A nanobody against a DUF1905 domain-containing protein from Pseudovibrio

The target sequence was: MLDESFSFKASIWLTRNSQAAWHFISVPQDYADQIKFMTGSLSNGWGSVPVMVTIGKSCWQTSIFPDKRSGSYILPVKASIRKAEKLGEGDEAVVKMSLQLNV

The starting nanobody, numbered sequentially along its chain like the target, was: QVQLQESGGGLVQPGGSLRLSCAASGSIVGGLIVGWYRQPPGKQREWVATILINGETSYADSVKGRFAISRDNAKNTVYLQMNDLKPEDTAVYYCNAWSPVGESWGQGTQVTVSS

Modelled complex:
Amino acid sequence: MLDESFSFKASIWLTRNSQAAWHFISVPQDYADQIKFMTGSLSNGWGSVPVMVTIGKSCWQTSIFPDKRSGSYILPVKASIRKAEKLGEGDEAVVKMSLQLNV
Amino acid sequence: QVQLQESGGGLVQPGGSLRLSCAASGSIVGGLIVGWYRQPPGKQREWVATILINGETSYADSVKGRFAISRDNAKNTVYLQMNDLKPEDTAVYYCNAWSPVGESWGQGTQVTVSS
Repeated sequence: MLDESFSFKASIWLTRNSQAAWHFISVPQDYADQIKFMTGSLSNGWGSVPVMVTIGKSCWQTSIFPDKRSGSYILPVKASIRKAEKLGEGDEAVVKMSLQLNV
Repeated sequence: QVQLQESGGGLVQPGGSLRLSCAASGSIVGGLIVGWYRQPPGKQREWVATILINGETSYADSVKGRFAISRDNAKNTVYLQMNDLKPEDTAVYYCNAWSPVGESWGQGTQVTVSS
């Protein structure tokens, strides 16, 4: 239970304001609930979680962030990864993600 | 590359208030995900508060109702208003920012709440 890796398919979505455009993937709700439990977020407040992510041939370290509207986490997909994997808004990605709780 | 500088820390009595500032350069704070973290003496760094680019805020349960995160794009600064401070709020406070290209940390500012 303590060394959880998560694998799922999800579509990339875009949000923007006048300052920046961000590409995100939403973590499926049942995995989000497991992550909240494993990180103590139910008792210690709901914060970001460091993760190691694999999409296609790319593997990189980032964080997932709380999204209060959905009750889940959102995973940013930076431009270098999108270029390497030829991904954009609306594209589906297979995501492998592992929590980095000792980093 | 985003650079961050915290300020506003200090010594305060229980029940007092401080406002921490996180001044950014290299990007506008309205396009960043900005958070405050703290490291109490002898403990691991813990999350305090976050503001997303859409302005949505979230807080650790231990500070909810006492702390408020906000940002000012004109000053390119994110604030942590800390009210009703308690001895357990004593820590080095760090701001952290994520841009679309990566993460940056400030160097930290000490907050000491002494009874």

All structures and effects on binding described here came from a model's predictions, not from measurement.

(1) The first mutant carried G31→A, in the binder's CDR1. The starting design could not be placed reliably on the target, so G31 had no known partners. The mutant ranked lower, and the starting design remained the incumbent, the best design so far. The placement stayed uncertain. Glycine allows backbone shapes that alanine disfavors, but no contacts were available to test that explanation.

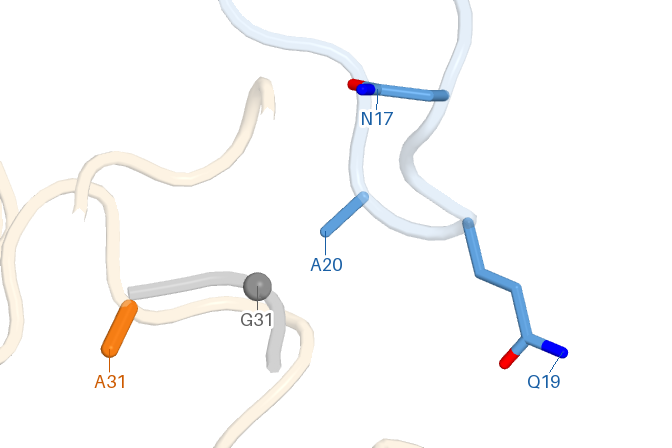
G31→A is shown near target N17, Q19 and A20, with the old side chain in gray, the new one in orange and the target's residues in blue. Here and below, any dashes link polar atoms that lie close in one sampled model; the discussion ignores those that don't recur across predictions.

(2) G31→L put a larger, hydrophobic side chain at the same CDR1 position, where the glycine had no assignable contacts. This was a poorer predicted binder and was dropped. It too lacked a dependable placement. Since both a small and a large side chain fell behind, the loop may need glycine's flexibility or compactness here.

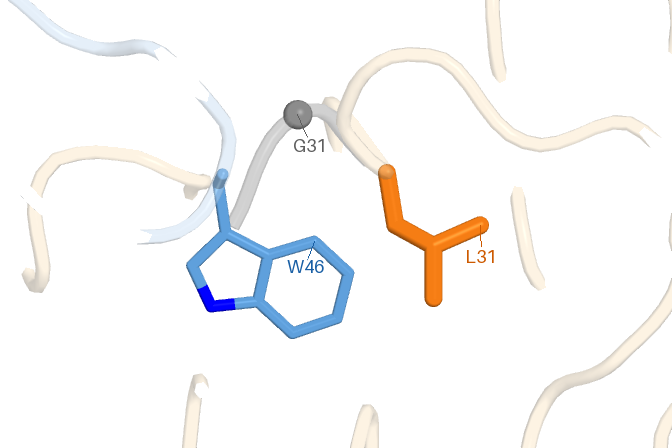
G31→L is shown near target W46, with the old binder laid onto the new pose.

(3) I53→K/S99→L added a positive charge to the binder's CDR2 and a hydrophobic side chain to its CDR3. Neither original residue had established partners. The pair was predicted to be deleterious, so the incumbent stayed. No trustworthy complex emerged, and the loss could not be assigned to either substitution.

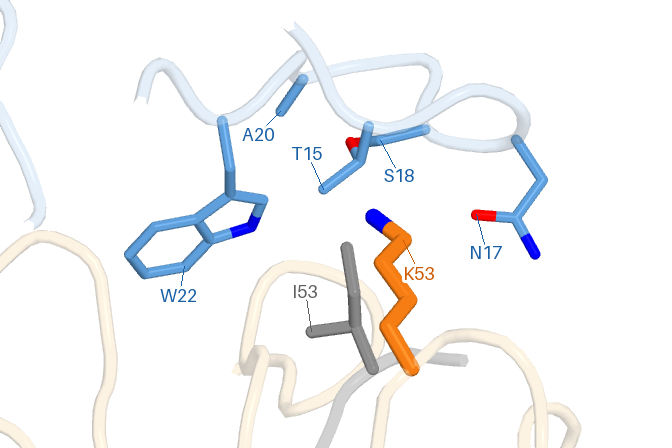
I53→K is shown with target T15, N17, S18, A20 and W22.

(4) V101→E exchanged a small hydrophobic residue in CDR3 for a longer, acidic one. The valine's contacts were likewise unknown. This mutant was expected to be a far stronger binder and became the incumbent. The nanobody now had a credible position on the target, with E101 just grazing target K78, A79 and S80. A carboxylate may suit this spot because K78 is positively charged and A79 lies in a helix, where exposed backbone NH groups can favor a negative neighbor. Such light contacts, however, did not fully explain so large a gain.

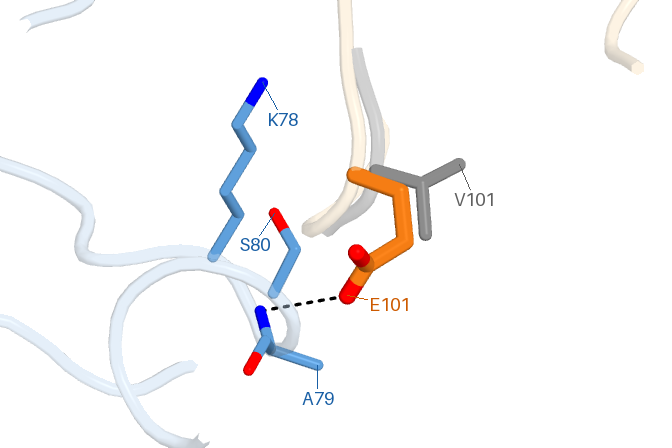
V101→E is shown with target K78, A79 and S80.

(5) I33→V removed a single carbon from a CDR1 side chain that rested against target W22 and F65, both aromatic strand residues. The mutant ranked far lower and was discarded. The complex was no longer reliably placed. Valine keeps isoleucine's branching and hydrophobicity, so the likely shortfall was in reach: it may have been too short to fill the space against the rings.

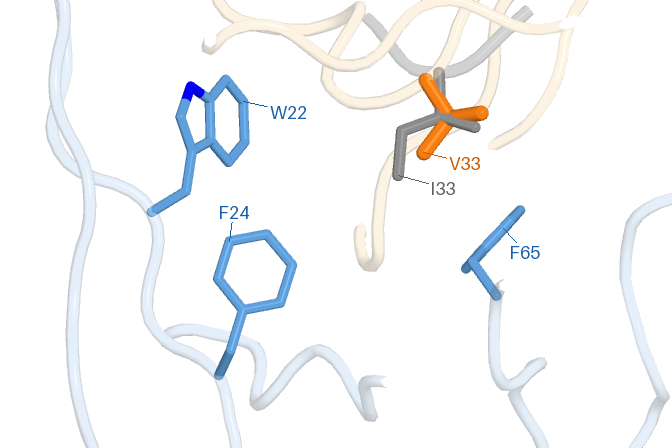
I33→V is shown with target W22, F24 and F65.

(6) I28→S made a CDR1 position small and polar. The isoleucine had leaned on Q19, in a target loop. The result was a better predicted binder, and S28 joined E101 in the new incumbent. The serine only brushed Q19, and a hydrogen bond from binder framework residue Y37 to target S48 disappeared. The contacts offered no clear reason for the gain, although a hydroxyl is plausibly a better neighbor for a glutamine than a bulky hydrocarbon is.

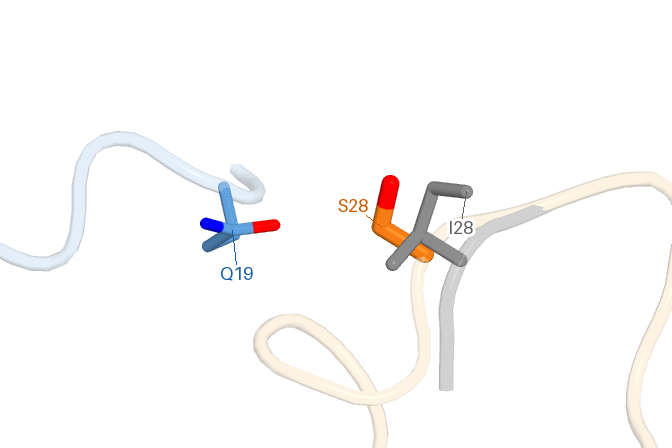
I28→S is shown with target Q19.

(7) I33→A cut back to a methyl group the CDR1 side chain that lay on target W22 and F65. It was predicted to be strongly deleterious and was not kept. As with valine, the nanobody lost its defined position. This supported the inference that the aromatic patch needs a hydrophobic partner large enough to cover it.

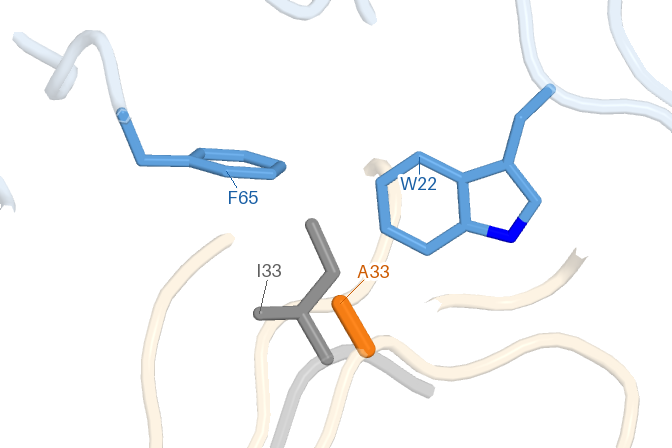
I33→A is shown with target W22 and F65.

(8) W98→P/E101→D altered both sides of the binder's CDR3. W98 had packed against target T62, S63 and F65, while E101, in this incumbent, touched target A79 and hydrogen-bonded to its backbone. The mutant was a much poorer predicted binder, leaving the incumbent in place. No reliable arrangement of the complex survived. Proline removes a broad ring and constrains the backbone, and aspartate keeps the charge but has a shorter reach. Either could have done the damage.

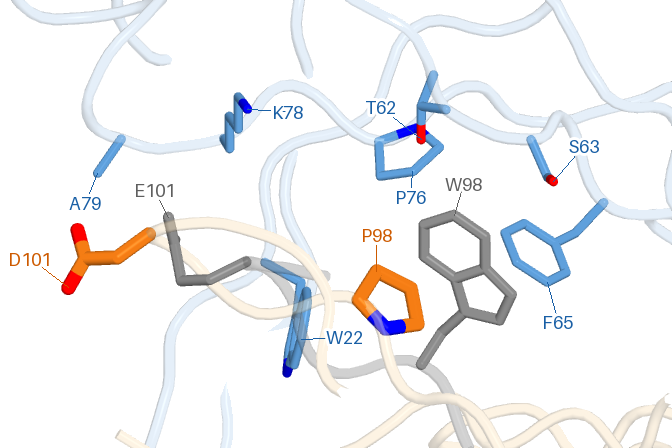
W98→P/E101→D is shown with target W22, T62, S63, F65, P76, K78 and A79.

(9) S58→V replaced a CDR2 serine that made only glancing contact with target K68. The substitution was predicted to be neutral and was not carried forward. The valine settled against target P66, a reasonable hydrophobic pairing, but the added contact apparently mattered little.

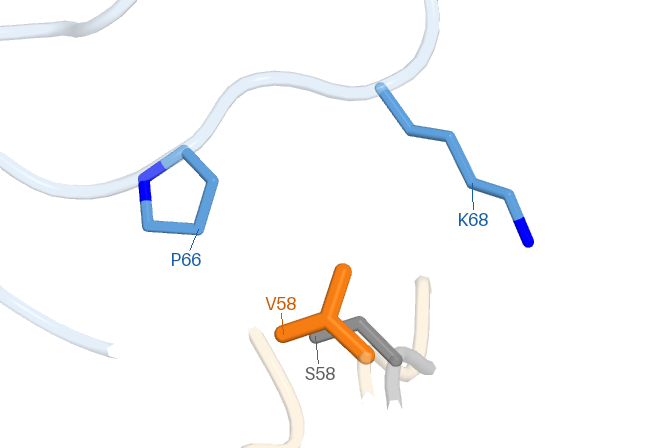
S58→V is shown with target P66 and K68.

(10) P100→M/E101→W placed large hydrophobic side chains at neighboring CDR3 positions. P100 had nestled against target A20 and W22, and E101 had held the hydrogen bond to the backbone of target A79. This mutant ranked far below the incumbent and was dropped. M100 merely skimmed target A21, W22, K78 and A79, and W101 touched A79 without the hydrogen bond. The binder's framework contacts also shifted: Y37 regained its bond to target S48, E46 and the W47 backbone engaged target N44, and W47 left target G45. Losing the proline's fit, the glutamate's bond or both probably outweighed these additions.

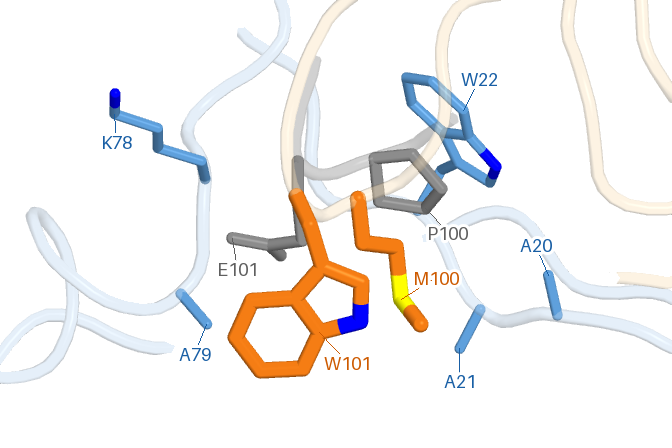
P100→M/E101→W is shown with target A20, A21, W22, K78 and A79.

(11) I33→P put a compact ring in place of the CDR1 isoleucine that contacted target W22 and F65. A far weaker binder was expected from this change, and the incumbent stood. Once again the complex could not be placed with confidence. Proline may have distorted the backbone, but the simplest reading of valine, alanine and proline together was that none reached as far as isoleucine.

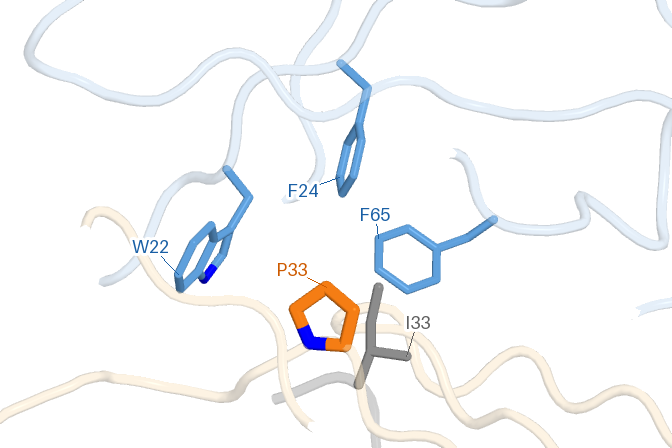
I33→P is shown with target W22, F24 and F65.

(12) P100→K changed only the CDR3 proline that sat against target A20 and W22. The substitution was predicted to be highly deleterious and was rejected. Like methionine, lysine made only faint contact with target A21, W22, K78 and A79. Binder E101, though unchanged, lost its bond to the A79 backbone. Binder Y37 bonded to target S48 and binder L52 met target F65, while binder W47 came off target G45. The rigid proline probably both fits against W22 and shapes the loop that presents E101, which a long, flexible side chain would do poorly.

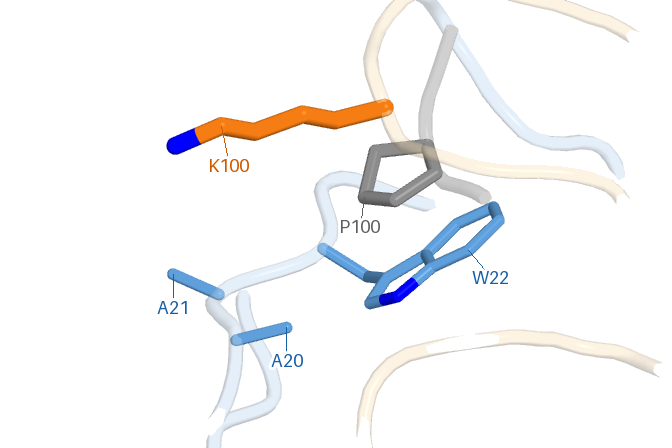
P100→K is shown with target A20, A21 and W22.

(13) E56→Q removed a negative charge from CDR2 while keeping the side chain's shape. The glutamate had packed on target K68 and formed a salt bridge with target R69, but it also lay close to the like-charged target D67. The mutant ranked level with the incumbent and did not replace it. Q56 stayed against K68 and hydrogen-bonded to D67 and to the K68 backbone. The new bonds and the relief from repulsion seem to have roughly offset the lost salt bridge.

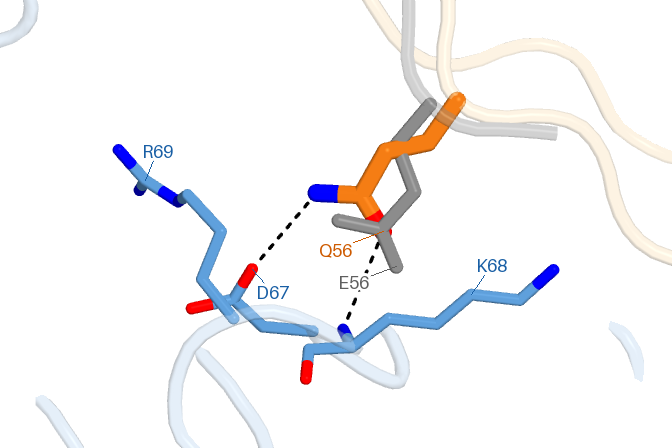
E56→Q is shown with target D67, K68 and R69.

(14) S99→A took the hydroxyl off a CDR3 residue that was only in slight contact with target W22. This was a poorer predicted binder, so the serine stayed. The alanine touched W22 just as lightly. Elsewhere, binder I33 gained contact with target F24, the bond from binder Y37 to target S48 returned, and binder W47 again lost target G45. The local contacts did not explain the drop; the hydroxyl may help to shape CDR3.

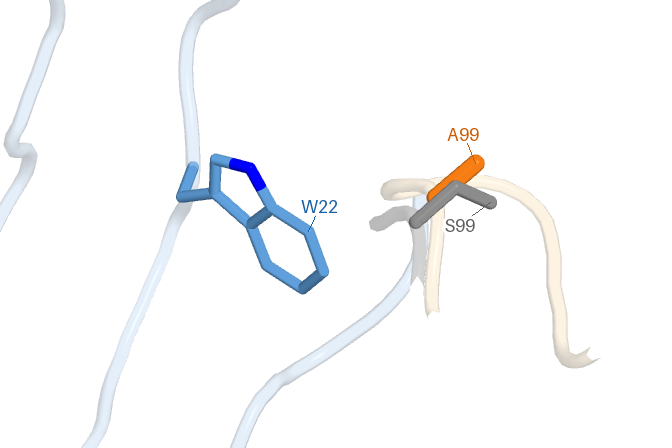
S99→A is shown with target W22.

(15) I53→F/E56→Q combined two CDR2 substitutions. I53 had rested on target W22, and E56 had lain against target K68, attracted by R69 and repelled by D67. The pair was predicted to be beneficial, and both entered the new incumbent. F53 spread across target T15, W22 and F24, and Q56 again bonded to D67 and the K68 backbone. Binder S28 also gained a hydrogen bond to target Q19. Because E56→Q alone had been neutral in the same background, the phenylalanine probably supplied the gain, its ring covering more of the aromatic surface.

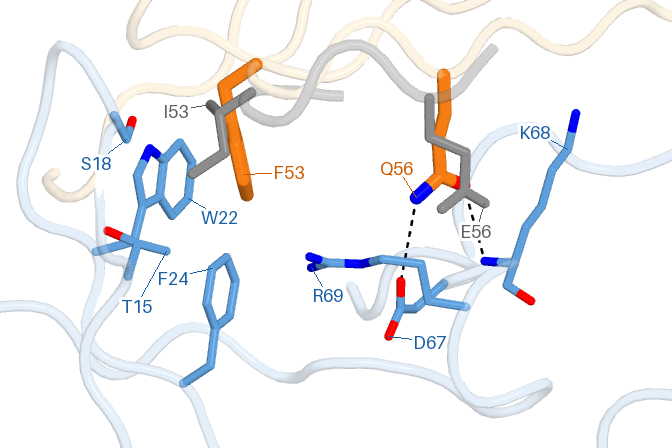
I53→F/E56→Q is shown with target T15, S18, W22, F24, D67, K68 and R69.

(16) F53→T put a small, polar residue in place of the CDR2 ring that spanned target T15, W22 and F24. The mutant was expected to be a weaker binder, and F53 was retained. Threonine reached only W22. Both threonine and isoleucine thus left T15 and F24 untouched, consistent with a preference for a broad hydrophobic side chain here.

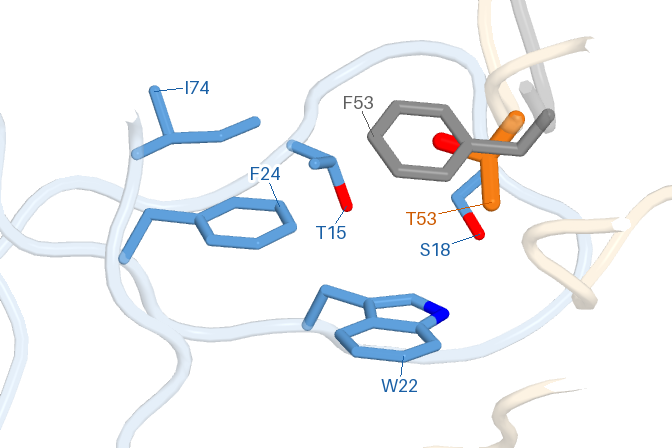
F53→T is shown with target T15, S18, W22, F24 and I74.

(17) S58→V/W98→H paired a CDR2 change with a CDR3 change. S58 had no persistent target partner in this incumbent, while W98 lay against target T62, S63 and F65. The predicted effect was neutral, and the incumbent was kept. V58 again met target P66, and H98 stayed on F65 while hydrogen-bonding to T62. Binder W47 and T50 engaged target S48, and binder L52 reached F65. However, the bonds from binder Q56 to target D67 and from the binder's T57 backbone to target K68 were lost. Gains and losses may have balanced, and a smaller, polar ring appeared tolerable at position 98, at least alongside V58.

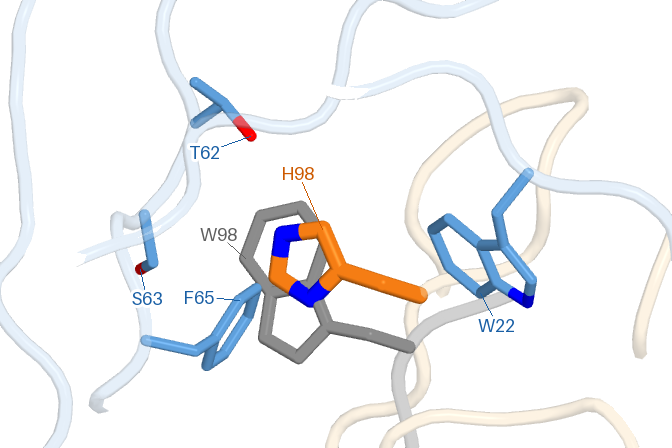
W98→H is shown with target W22, T62, S63 and F65.

The best design overall was mutant 15, carrying I28→S/I53→F/E56→Q/V101→E. It was a far better predicted binder than the start, and its interface was modelled with confidence. Its sequence was: QVQLQESGGGLVQPGGSLRLSCAASGSSVGGLIVGWYRQPPGKQREWVATILFNGQTSYADSVKGRFAISRDNAKNTVYLQMNDLKPEDTAVYYCNAWSPEGESWGQGTQVTVSS

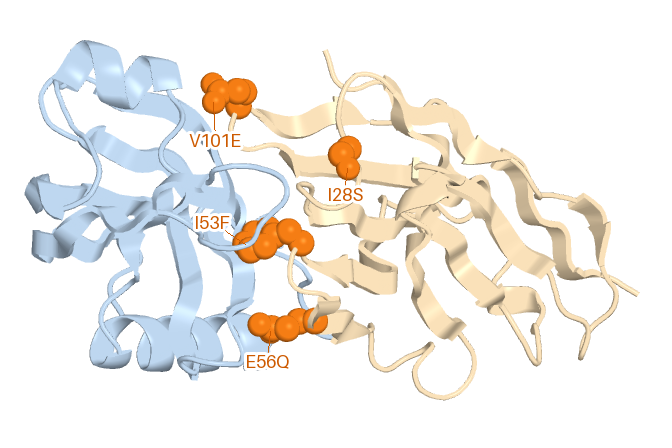
The whole final complex is shown with the target in pale blue, the binder in pale orange and the side chains that differ from the start as orange spheres.

Taken together, the predictions favored a binder that covered the target's aromatic W22, F24 and F65 with closely fitting hydrophobic side chains. That meant isoleucine at binder position 33, phenylalanine at 53, proline at 100 and a flat ring at 98, where tryptophan served and histidine seemed tolerable. Around this core, they favored glutamate at 101, bonded to the backbone of target A79, and serine at 28, beside target Q19. Glycine was preferred at 31, where its backbone bonded to target W22 in the final design, and serine at 99. Position 56 accepted glutamate or glutamine, and 58 serine or valine. The binder's framework residues W47, A60 and S62 met the target loop from N44 to G47, but were never varied.

The predictions argued most strongly against shortening binder I33, giving up E101 for valine or putting a long, flexible side chain in place of P100. They also disfavored adding a side chain at 31, removing the hydroxyl at 99 and shrinking F53. Extra contacts at the edge of the site did not make up for disturbing these positions.